# Mutating a nanobody against an Endozoicomonas HPt domain-containing protein

The target is an HPt domain-containing protein from Endozoicomonas: MIDLGNLQQLTEGDAPLMKTLLDEFLNTTEEDLKCLDTAVEHEKSSEIASLAHRIKGSSMIVGASQLIQLTTELEEAGKQAENDKFSALLSDIRKCYNGVSEAIRNL

The starting nanobody, numbered sequentially along its chain: QLQLVESGGGLVQAGGSLRLSCTASGSTLPMGWFRQGPGKEREFVASINSSGTSTYYVDSVKGRFTISRDNAKNTLYLQMNSLKSEDTAVYYCAAVTLGDLQLSLHWGKGTRVTVSS

Modelled complex:
Amino acid sequence: MIDLGNLQQLTEGDAPLMKTLLDEFLNTTEEDLKCLDTAVEHEKSSEIASLAHRIKGSSMIVGASQLIQLTTELEEAGKQAENDKFSALLSDIRKCYNGVSEAIRNL
Amino acid sequence: QLQLVESGGGLVQAGGSLRLSCTASGSTLPMGWFRQGPGKEREFVASINSSGTSTYYVDSVKGRFTISRDNAKNTLYLQMNSLKSEDTAVYYCAAVTLGDLQLSLHWGKGTRVTVSS
Repeated sequence: MIDLGNLQQLTEGDAPLMKTLLDEFLNTTEEDLKCLDTAVEHEKSSEIASLAHRIKGSSMIVGASQLIQLTTELEEAGKQAENDKFSALLSDIRKCYNGVSEAIRNL
Repeated sequence: QLQLVESGGGLVQAGGSLRLSCTASGSTLPMGWFRQGPGKEREFVASINSSGTSTYYVDSVKGRFTISRDNAKNTLYLQMNSLKSEDTAVYYCAAVTLGDLQLSLHWGKGTRVTVSS
């Protein structure tokens, strides 16, 4: 679900610094997902691409490969204005994020 | 390249206080303070998330040290109260940035704190 190897290497295994970065991921991604809900509801395709790109970047902090893949797909769909795909991809992203966030909170 | 400049170190008697500052040349994500005492490995002291709402401390400084940040000034602070000789160290500012999907950890050059008994 997550891979903390790069984060451990970056932080030299410092547990409090890792916790700080994990909290950063959770907080920023939860806010971006709220904005994404609204952008998908209003079919703002360029805003969807931008938000998906931000979540993809944050997901790399925690090595959430499935979330990285899904946000890449949503980013591309937003750039191509493939409106039919937005709702299903957002649903998949939220389901994946729920699993990632639970894994982080059980560390 | 992000630059971090620490200040506020010095000589202080045990029981005294100091306030460290670290100014970043640009916006950062989480920031923190580390320290390296004589003959010791560098150790974590405190960290703060990008918004300033979540903090962590090493047990030995809880209740005595307070980390804070002022994002309008790109500045991190460490208020150090009730200082002990064990707090003698070089204190380093650390900051995390995310650019082009790459995390980077940046370090300042450090500021020396000496606590005399």

All structures here are computer models, and every effect on binding is predicted from them rather than measured.

## The nanobody loops and the target helices

The first mutant combines Pro30Asn, Asn49Pro, Tyr56Asp and Leu105Asp. In the starting nanobody, Pro30 rests against target Thr20, Leu21 and Glu24, while Asn49 only grazes the surface. Tyr56 contacts target Lys19, Thr20 and Asp23, and Leu105 meets target Leu10. Following these mutations, the complex shows impaired predicted binding, so the starting design remains the current lead. No reliable placement emerges, perhaps because charges replace two packing side chains.

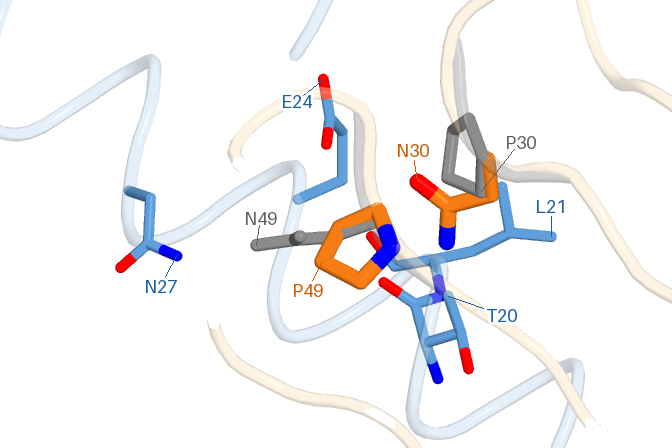
Pro30Asn and Asn49Pro are overlaid on the starting pose, with old side chains gray, new ones orange, and target Thr20, Leu21, Glu24 and Asn27 blue. In every panel, a dashed line is a polar contact in that particular model; some don't hold up in repeat predictions, and the text doesn't count them.

The next mutant carries Leu29Phe, Thr55Ile, Leu98Ile and Gly99Asp. Beforehand, Leu29 brushes target Glu24, Leu98 lies against target Gly57, and the other two make no lasting contact. The set is a large predicted gain for binding and becomes the current lead. Ile98 reaches target Ile61 as well as Gly57, and binder Thr53 gains a hydrogen bond to target Asn27. The other new residues form no stable contacts. Better nonpolar packing may contribute, but no single mutation can take the credit.

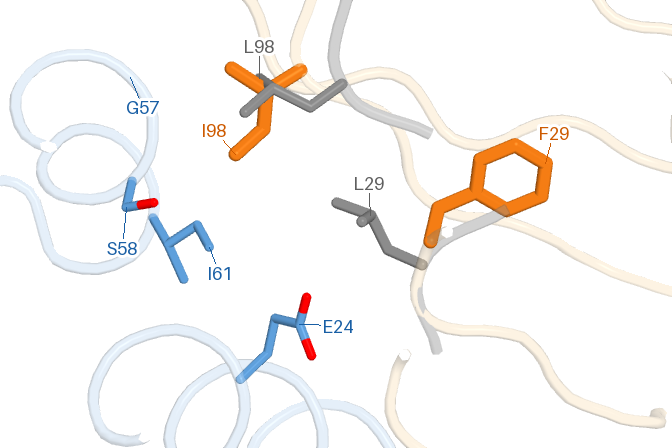
Leu98Ile and Leu29Phe are shown with target Glu24, Gly57, Ser58 and Ile61.

Leu103Pro changes a residue that sits against target Leu10 and Ile61. This mutant is predicted to be a worse binder than the current lead. Proline keeps both partners, and a salt bridge appears between binder Arg42 and target Glu12, so the contacts do not explain the loss. Proline may strain the loop.

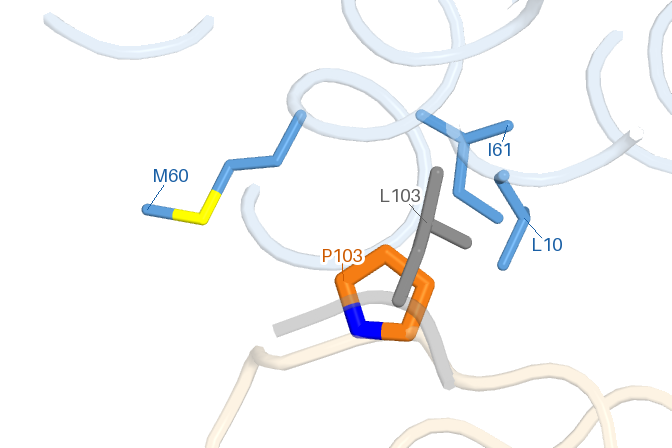
Leu103Pro is shown with target Leu10, Met60 and Ile61.

Pro30Trp replaces a proline touching target Leu21 and Glu24. The prediction flags a possible large affinity gain, and this mutant becomes the current lead. Trp30 covers target Leu17, Thr20 and Leu21 and hydrogen-bonds to Thr20, which binder Ser47 releases. Binder Phe29 now settles against target Leu21, Glu24 and Phe25. The broad indole probably suits this leucine-rich patch while helping to seat its neighbor.

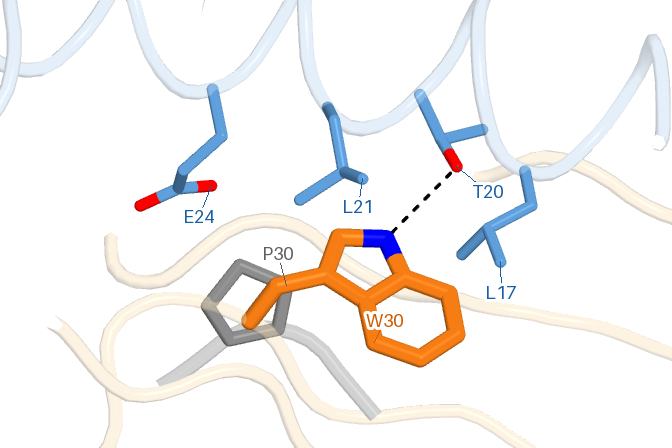
Pro30Trp is shown with target Leu17, Thr20, Leu21 and Glu24.

## Around target Leu21, Glu24 and Ile61

Trp30Tyr, Asn49Asp, Ser50Met and Leu103Ala come together. Besides the tryptophan, they replace Asn49 near target Glu24, Ser50 hydrogen-bonded to that glutamate, and Leu103 against target Leu10, Met60 and Ile61. Following these mutations, the complex shows severely impaired predicted binding. Its arrangement is uncertain, and reduced packing, a lost hydroxyl and repulsion from target Glu24 are all plausible causes.

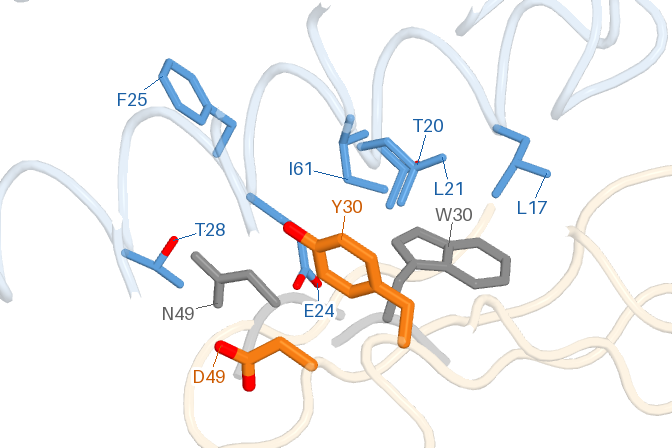
Trp30Tyr and Asn49Asp are shown with target residues including Leu17, Thr20, Leu21 and Glu24.

Ile98Met alters a side chain nestled against target Gly57, Ser58 and Ile61. It is a large predicted loss for binding. Methionine retains only target Ile61, and binder Phe29 loses target Phe25 and Ser58. A compact, branched side chain probably fits the surface around the glycine better than a long, flexible one.

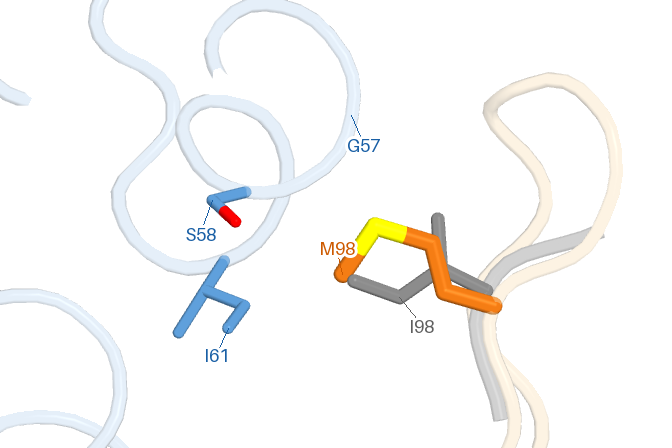
Ile98Met is shown with target Gly57, Ser58 and Ile61.

Asn49His changes a residue that only skims target Glu24 and Asn27. The mutant is predicted to be a far worse binder than the current lead, and it has no dependable docked position. Such light contacts do not explain the drop, though the larger ring may crowd the hydrogen bonds of binder Ser50.

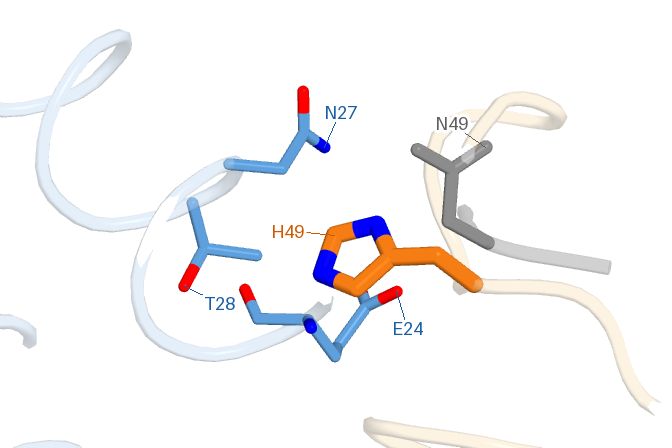
Asn49His is overlaid on the current lead's pose beside target Glu24, Asn27 and Thr28.

Trp30Ala removes the indole lying across target Leu17, Thr20 and Leu21. The prediction flags a possible large affinity loss. Alanine keeps target Leu21 and makes a backbone hydrogen bond to target Glu24, while binder Phe29 loses target Leu21, Phe25 and Ser58. This supports the idea that tryptophan both covers the patch and positions its neighbor.

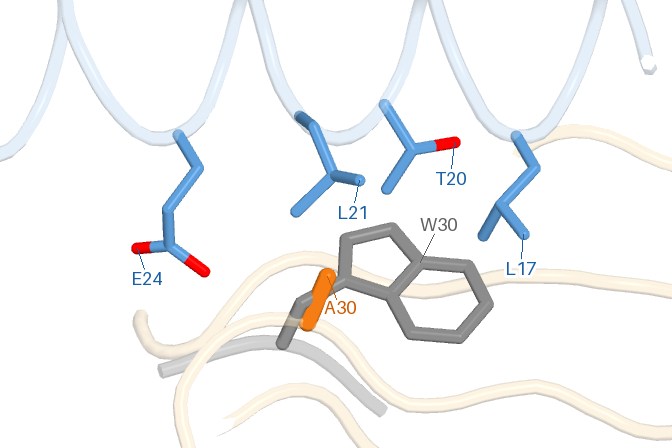
Trp30Ala is shown with target Leu17, Thr20, Leu21 and Glu24.

## The flanks near target Thr20 and Leu10

Another mutant combines Ser51Thr, Tyr56Trp, Ile98Val and Ser104Gly. Binder Ser51 has no stable partner, Tyr56 lies on target Pro16, Lys19 and Thr20, Ile98 occupies the patch around target Gly57, and Ser104 grazes target Leu10. Following these mutations, the complex shows impaired predicted binding. Val98 keeps isoleucine's partners, and Thr51 and Gly104 make only glancing contact. However, Trp56 misses target Lys19, and binder Trp30 stops packing against target Thr20. The cause cannot be assigned to one mutation.

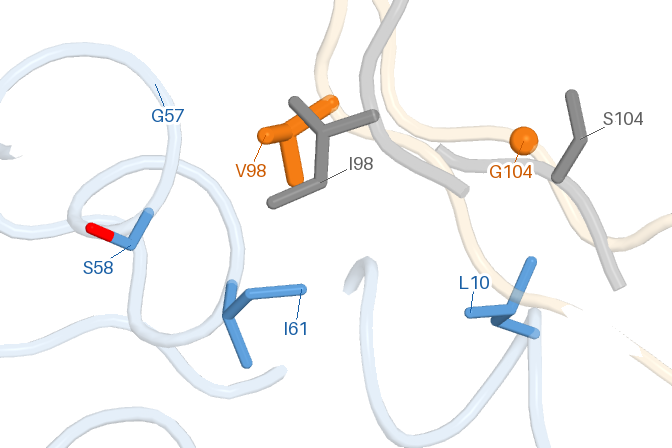
Ile98Val and Ser104Gly are shown with target Leu10, Gly57, Ser58 and Ile61.

Tyr56Leu replaces the ring resting on target Pro16, Lys19 and Thr20. It is a large predicted loss for binding. Leucine meets target Glu24 instead, binder Trp30 loses its hydrogen bond, and binder Phe29 leaves target Leu21 and Phe25. A flat aromatic side chain here may help hold the nanobody in register.

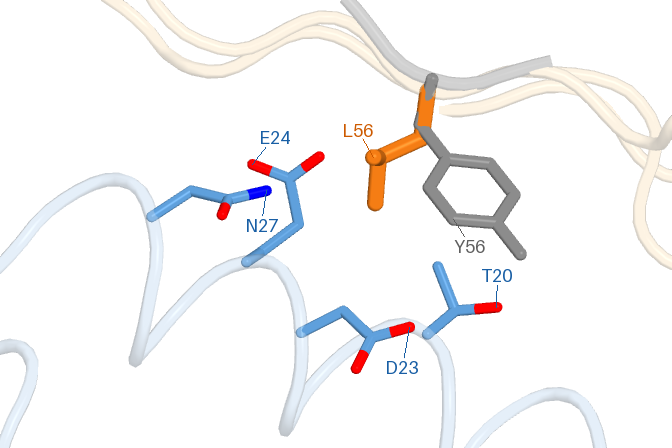
Tyr56Leu is shown with the earlier binder overlaid on the new pose, beside target Thr20, Asp23, Glu24 and Asn27.

Leu105Asp changes a side chain in contact with target Leu10. The mutant is predicted to be a far worse binder than the current lead. The model cannot place it reliably, probably because a carboxylate gives up water against leucine and gains no polar partner in return.

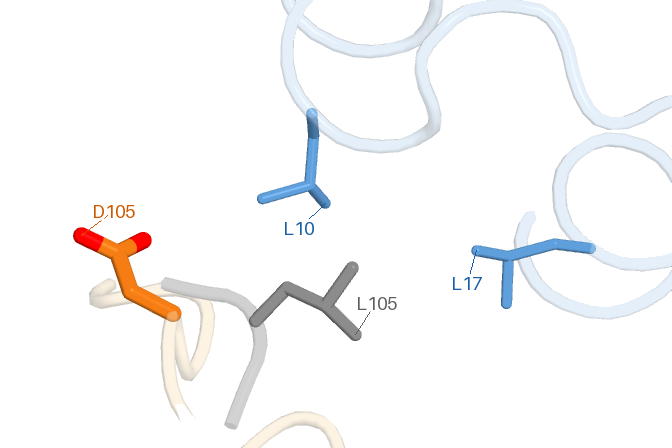
Leu105Asp is overlaid on the current lead's pose beside target Leu10 and Leu17.

Tyr56Trp, now alone, swaps the ring on target Pro16, Lys19 and Thr20 for a larger one. The prediction suggests little change in affinity, and the current lead keeps tyrosine. Tryptophan holds target Pro16 and Thr20 without Lys19, so either aromatic seems to serve. The earlier combination containing Tyr56Trp therefore probably suffers from its other mutations or their interplay.

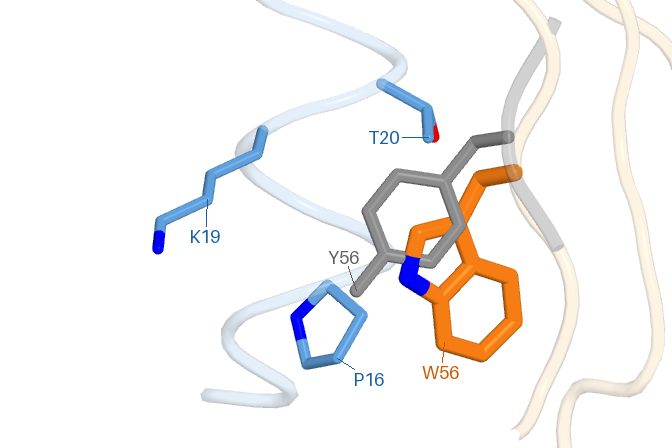
Tyr56Trp is shown with target Pro16, Lys19 and Thr20.

Ser54Thr adds a methyl group to a residue lightly touching target Asp23. Following this mutation, the complex shows impaired predicted binding. Thr54 hydrogen-bonds to target Asn27, and binder Tyr56 trades target Pro16 for packing and a hydrogen bond with target Asp23. Binder Phe44 also loses target Leu17. The new polar contacts may not repay the lost nonpolar ones.

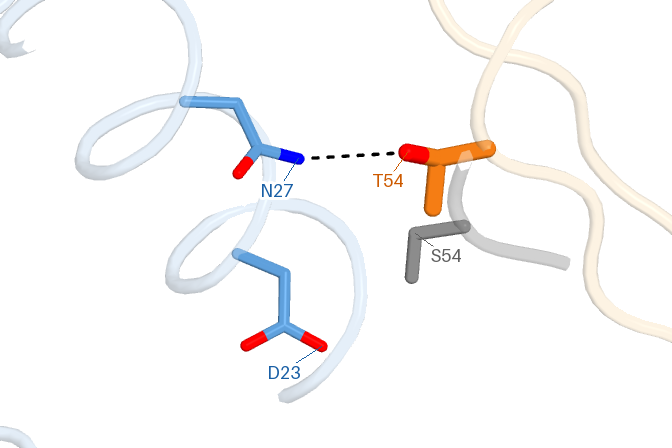
Ser54Thr is shown with target Asp23 and Asn27.

## The surfaces at target Phe25 and Leu10

Phe29Arg replaces a ring that bridges target Leu21, Glu24, Phe25, Ser58 and Ile61. It is a large predicted loss for binding, with no trustworthy bound arrangement. Although arginine could in principle pair with the glutamate, its charge probably fits poorly in this largely nonpolar site.

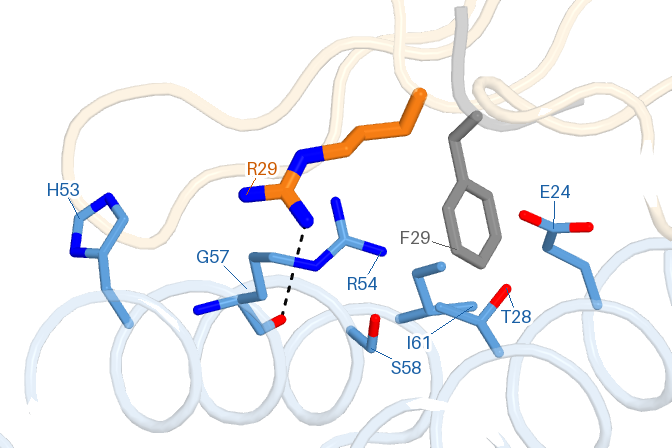
Phe29Arg is shown with target residues including Glu24, Thr28, Ser58 and Ile61.

Leu105Glu returns to the binder residue resting on target Leu10. This mutant is predicted to be a far worse binder than the current lead, and its position on the target is unresolved. Glutamate's extra reach over aspartate brings no rescue, which points to charge rather than length as the problem.

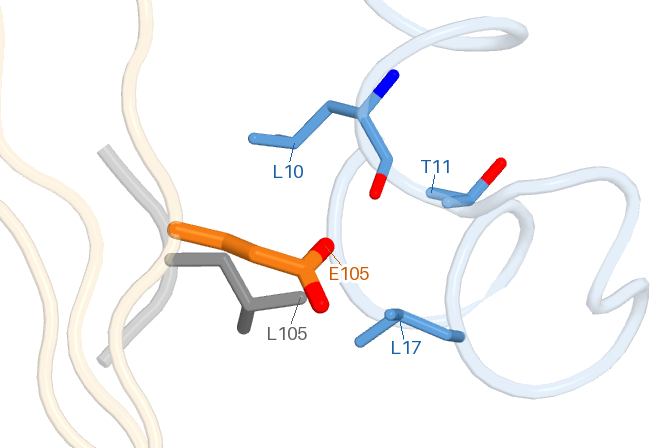
Leu105Glu is shown with target Leu10, Thr11 and Leu17.

Phe29Met puts a flexible, nonpolar chain in place of the ring among target Leu21, Glu24, Phe25, Ser58 and Ile61. The prediction flags a possible large affinity loss. No convincing complex forms in the model, suggesting that the site favors the ring's shape as well as its hydrophobicity.

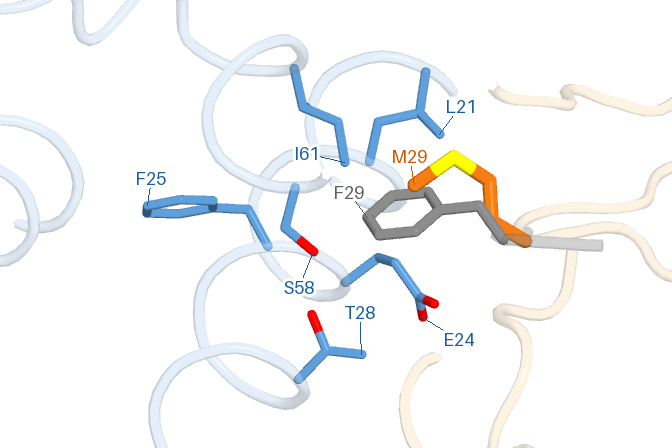
Phe29Met is shown with target residues including Leu21, Phe25, Ser58 and Ile61.

Phe29Asn, Ser50His, Thr53Tyr and Ser104Met are tried together. Binder Phe29 fills the site just described, Ser50 hydrogen-bonds to target Glu24, and Thr53 and Ser104 brush target Asn27 and Leu10, respectively. Following these mutations, the complex shows severely impaired predicted binding and no well-defined pose. Losing both the ring and the Ser50 hydroxyl could account for this, though the effects cannot be separated.

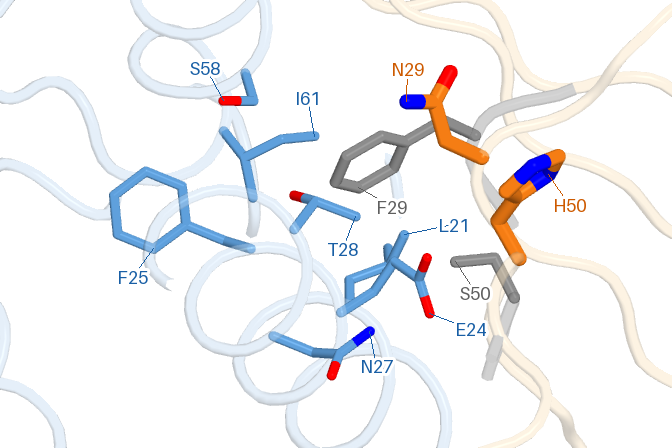
Phe29Asn and Ser50His are overlaid on the current lead's pose, with target residues including Leu21, Glu24, Phe25 and Ile61.

## The whole interface

The best design carries Leu29Phe, Pro30Trp, Thr55Ile, Leu98Ile and Gly99Asp. Its interface is modeled with confidence, and it is predicted to bind far better than the starting nanobody.

Its sequence is: QLQLVESGGGLVQAGGSLRLSCTASGSTFWMGWFRQGPGKEREFVASINSSGTSIYYVDSVKGRFTISRDNAKNTLYLQMNSLKSEDTAVYYCAAVTIDDLQLSLHWGKGTRVTVSS

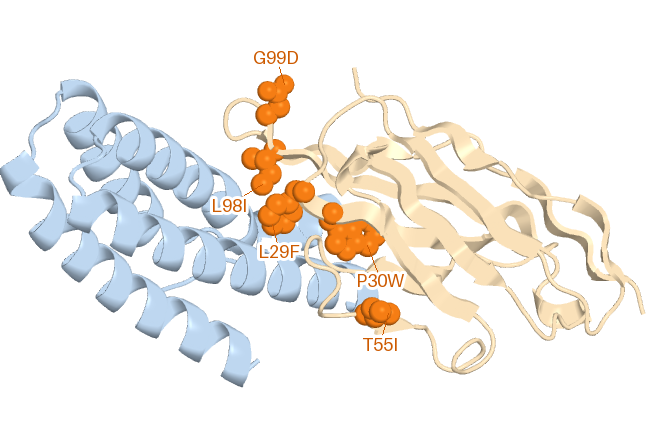
The final complex shows the target in pale blue and the binder in pale orange, with side chains that differ from the start as orange spheres.

The predictions favor a pair of aromatics at the center of the interface. Binder Trp30 covers target Leu17, Thr20 and Leu21, while binder Phe29 spans from target Leu21 and Phe25 to Ser58 and Ile61. Around them, the favored binder has a branched isoleucine at 98 against target Gly57, tyrosine or tryptophan at 56 against target Pro16 and Thr20, and leucines at 103 and 105 against target Leu10. Binder Ser50 supplies hydrogen bonds to target Glu24, although it is never mutated alone. Binder Ile55 and Asp99 are carried along without evidence of a benefit of their own.

On the binder, the predictions disfavor acidic residues at 105, nonaromatic replacements at 29, 30 or 56, methionine at 98, histidine at 49, proline at 103 and threonine at 54. Overall, they favor well-shaped nonpolar packing over extra hydrogen bonds gained at its expense.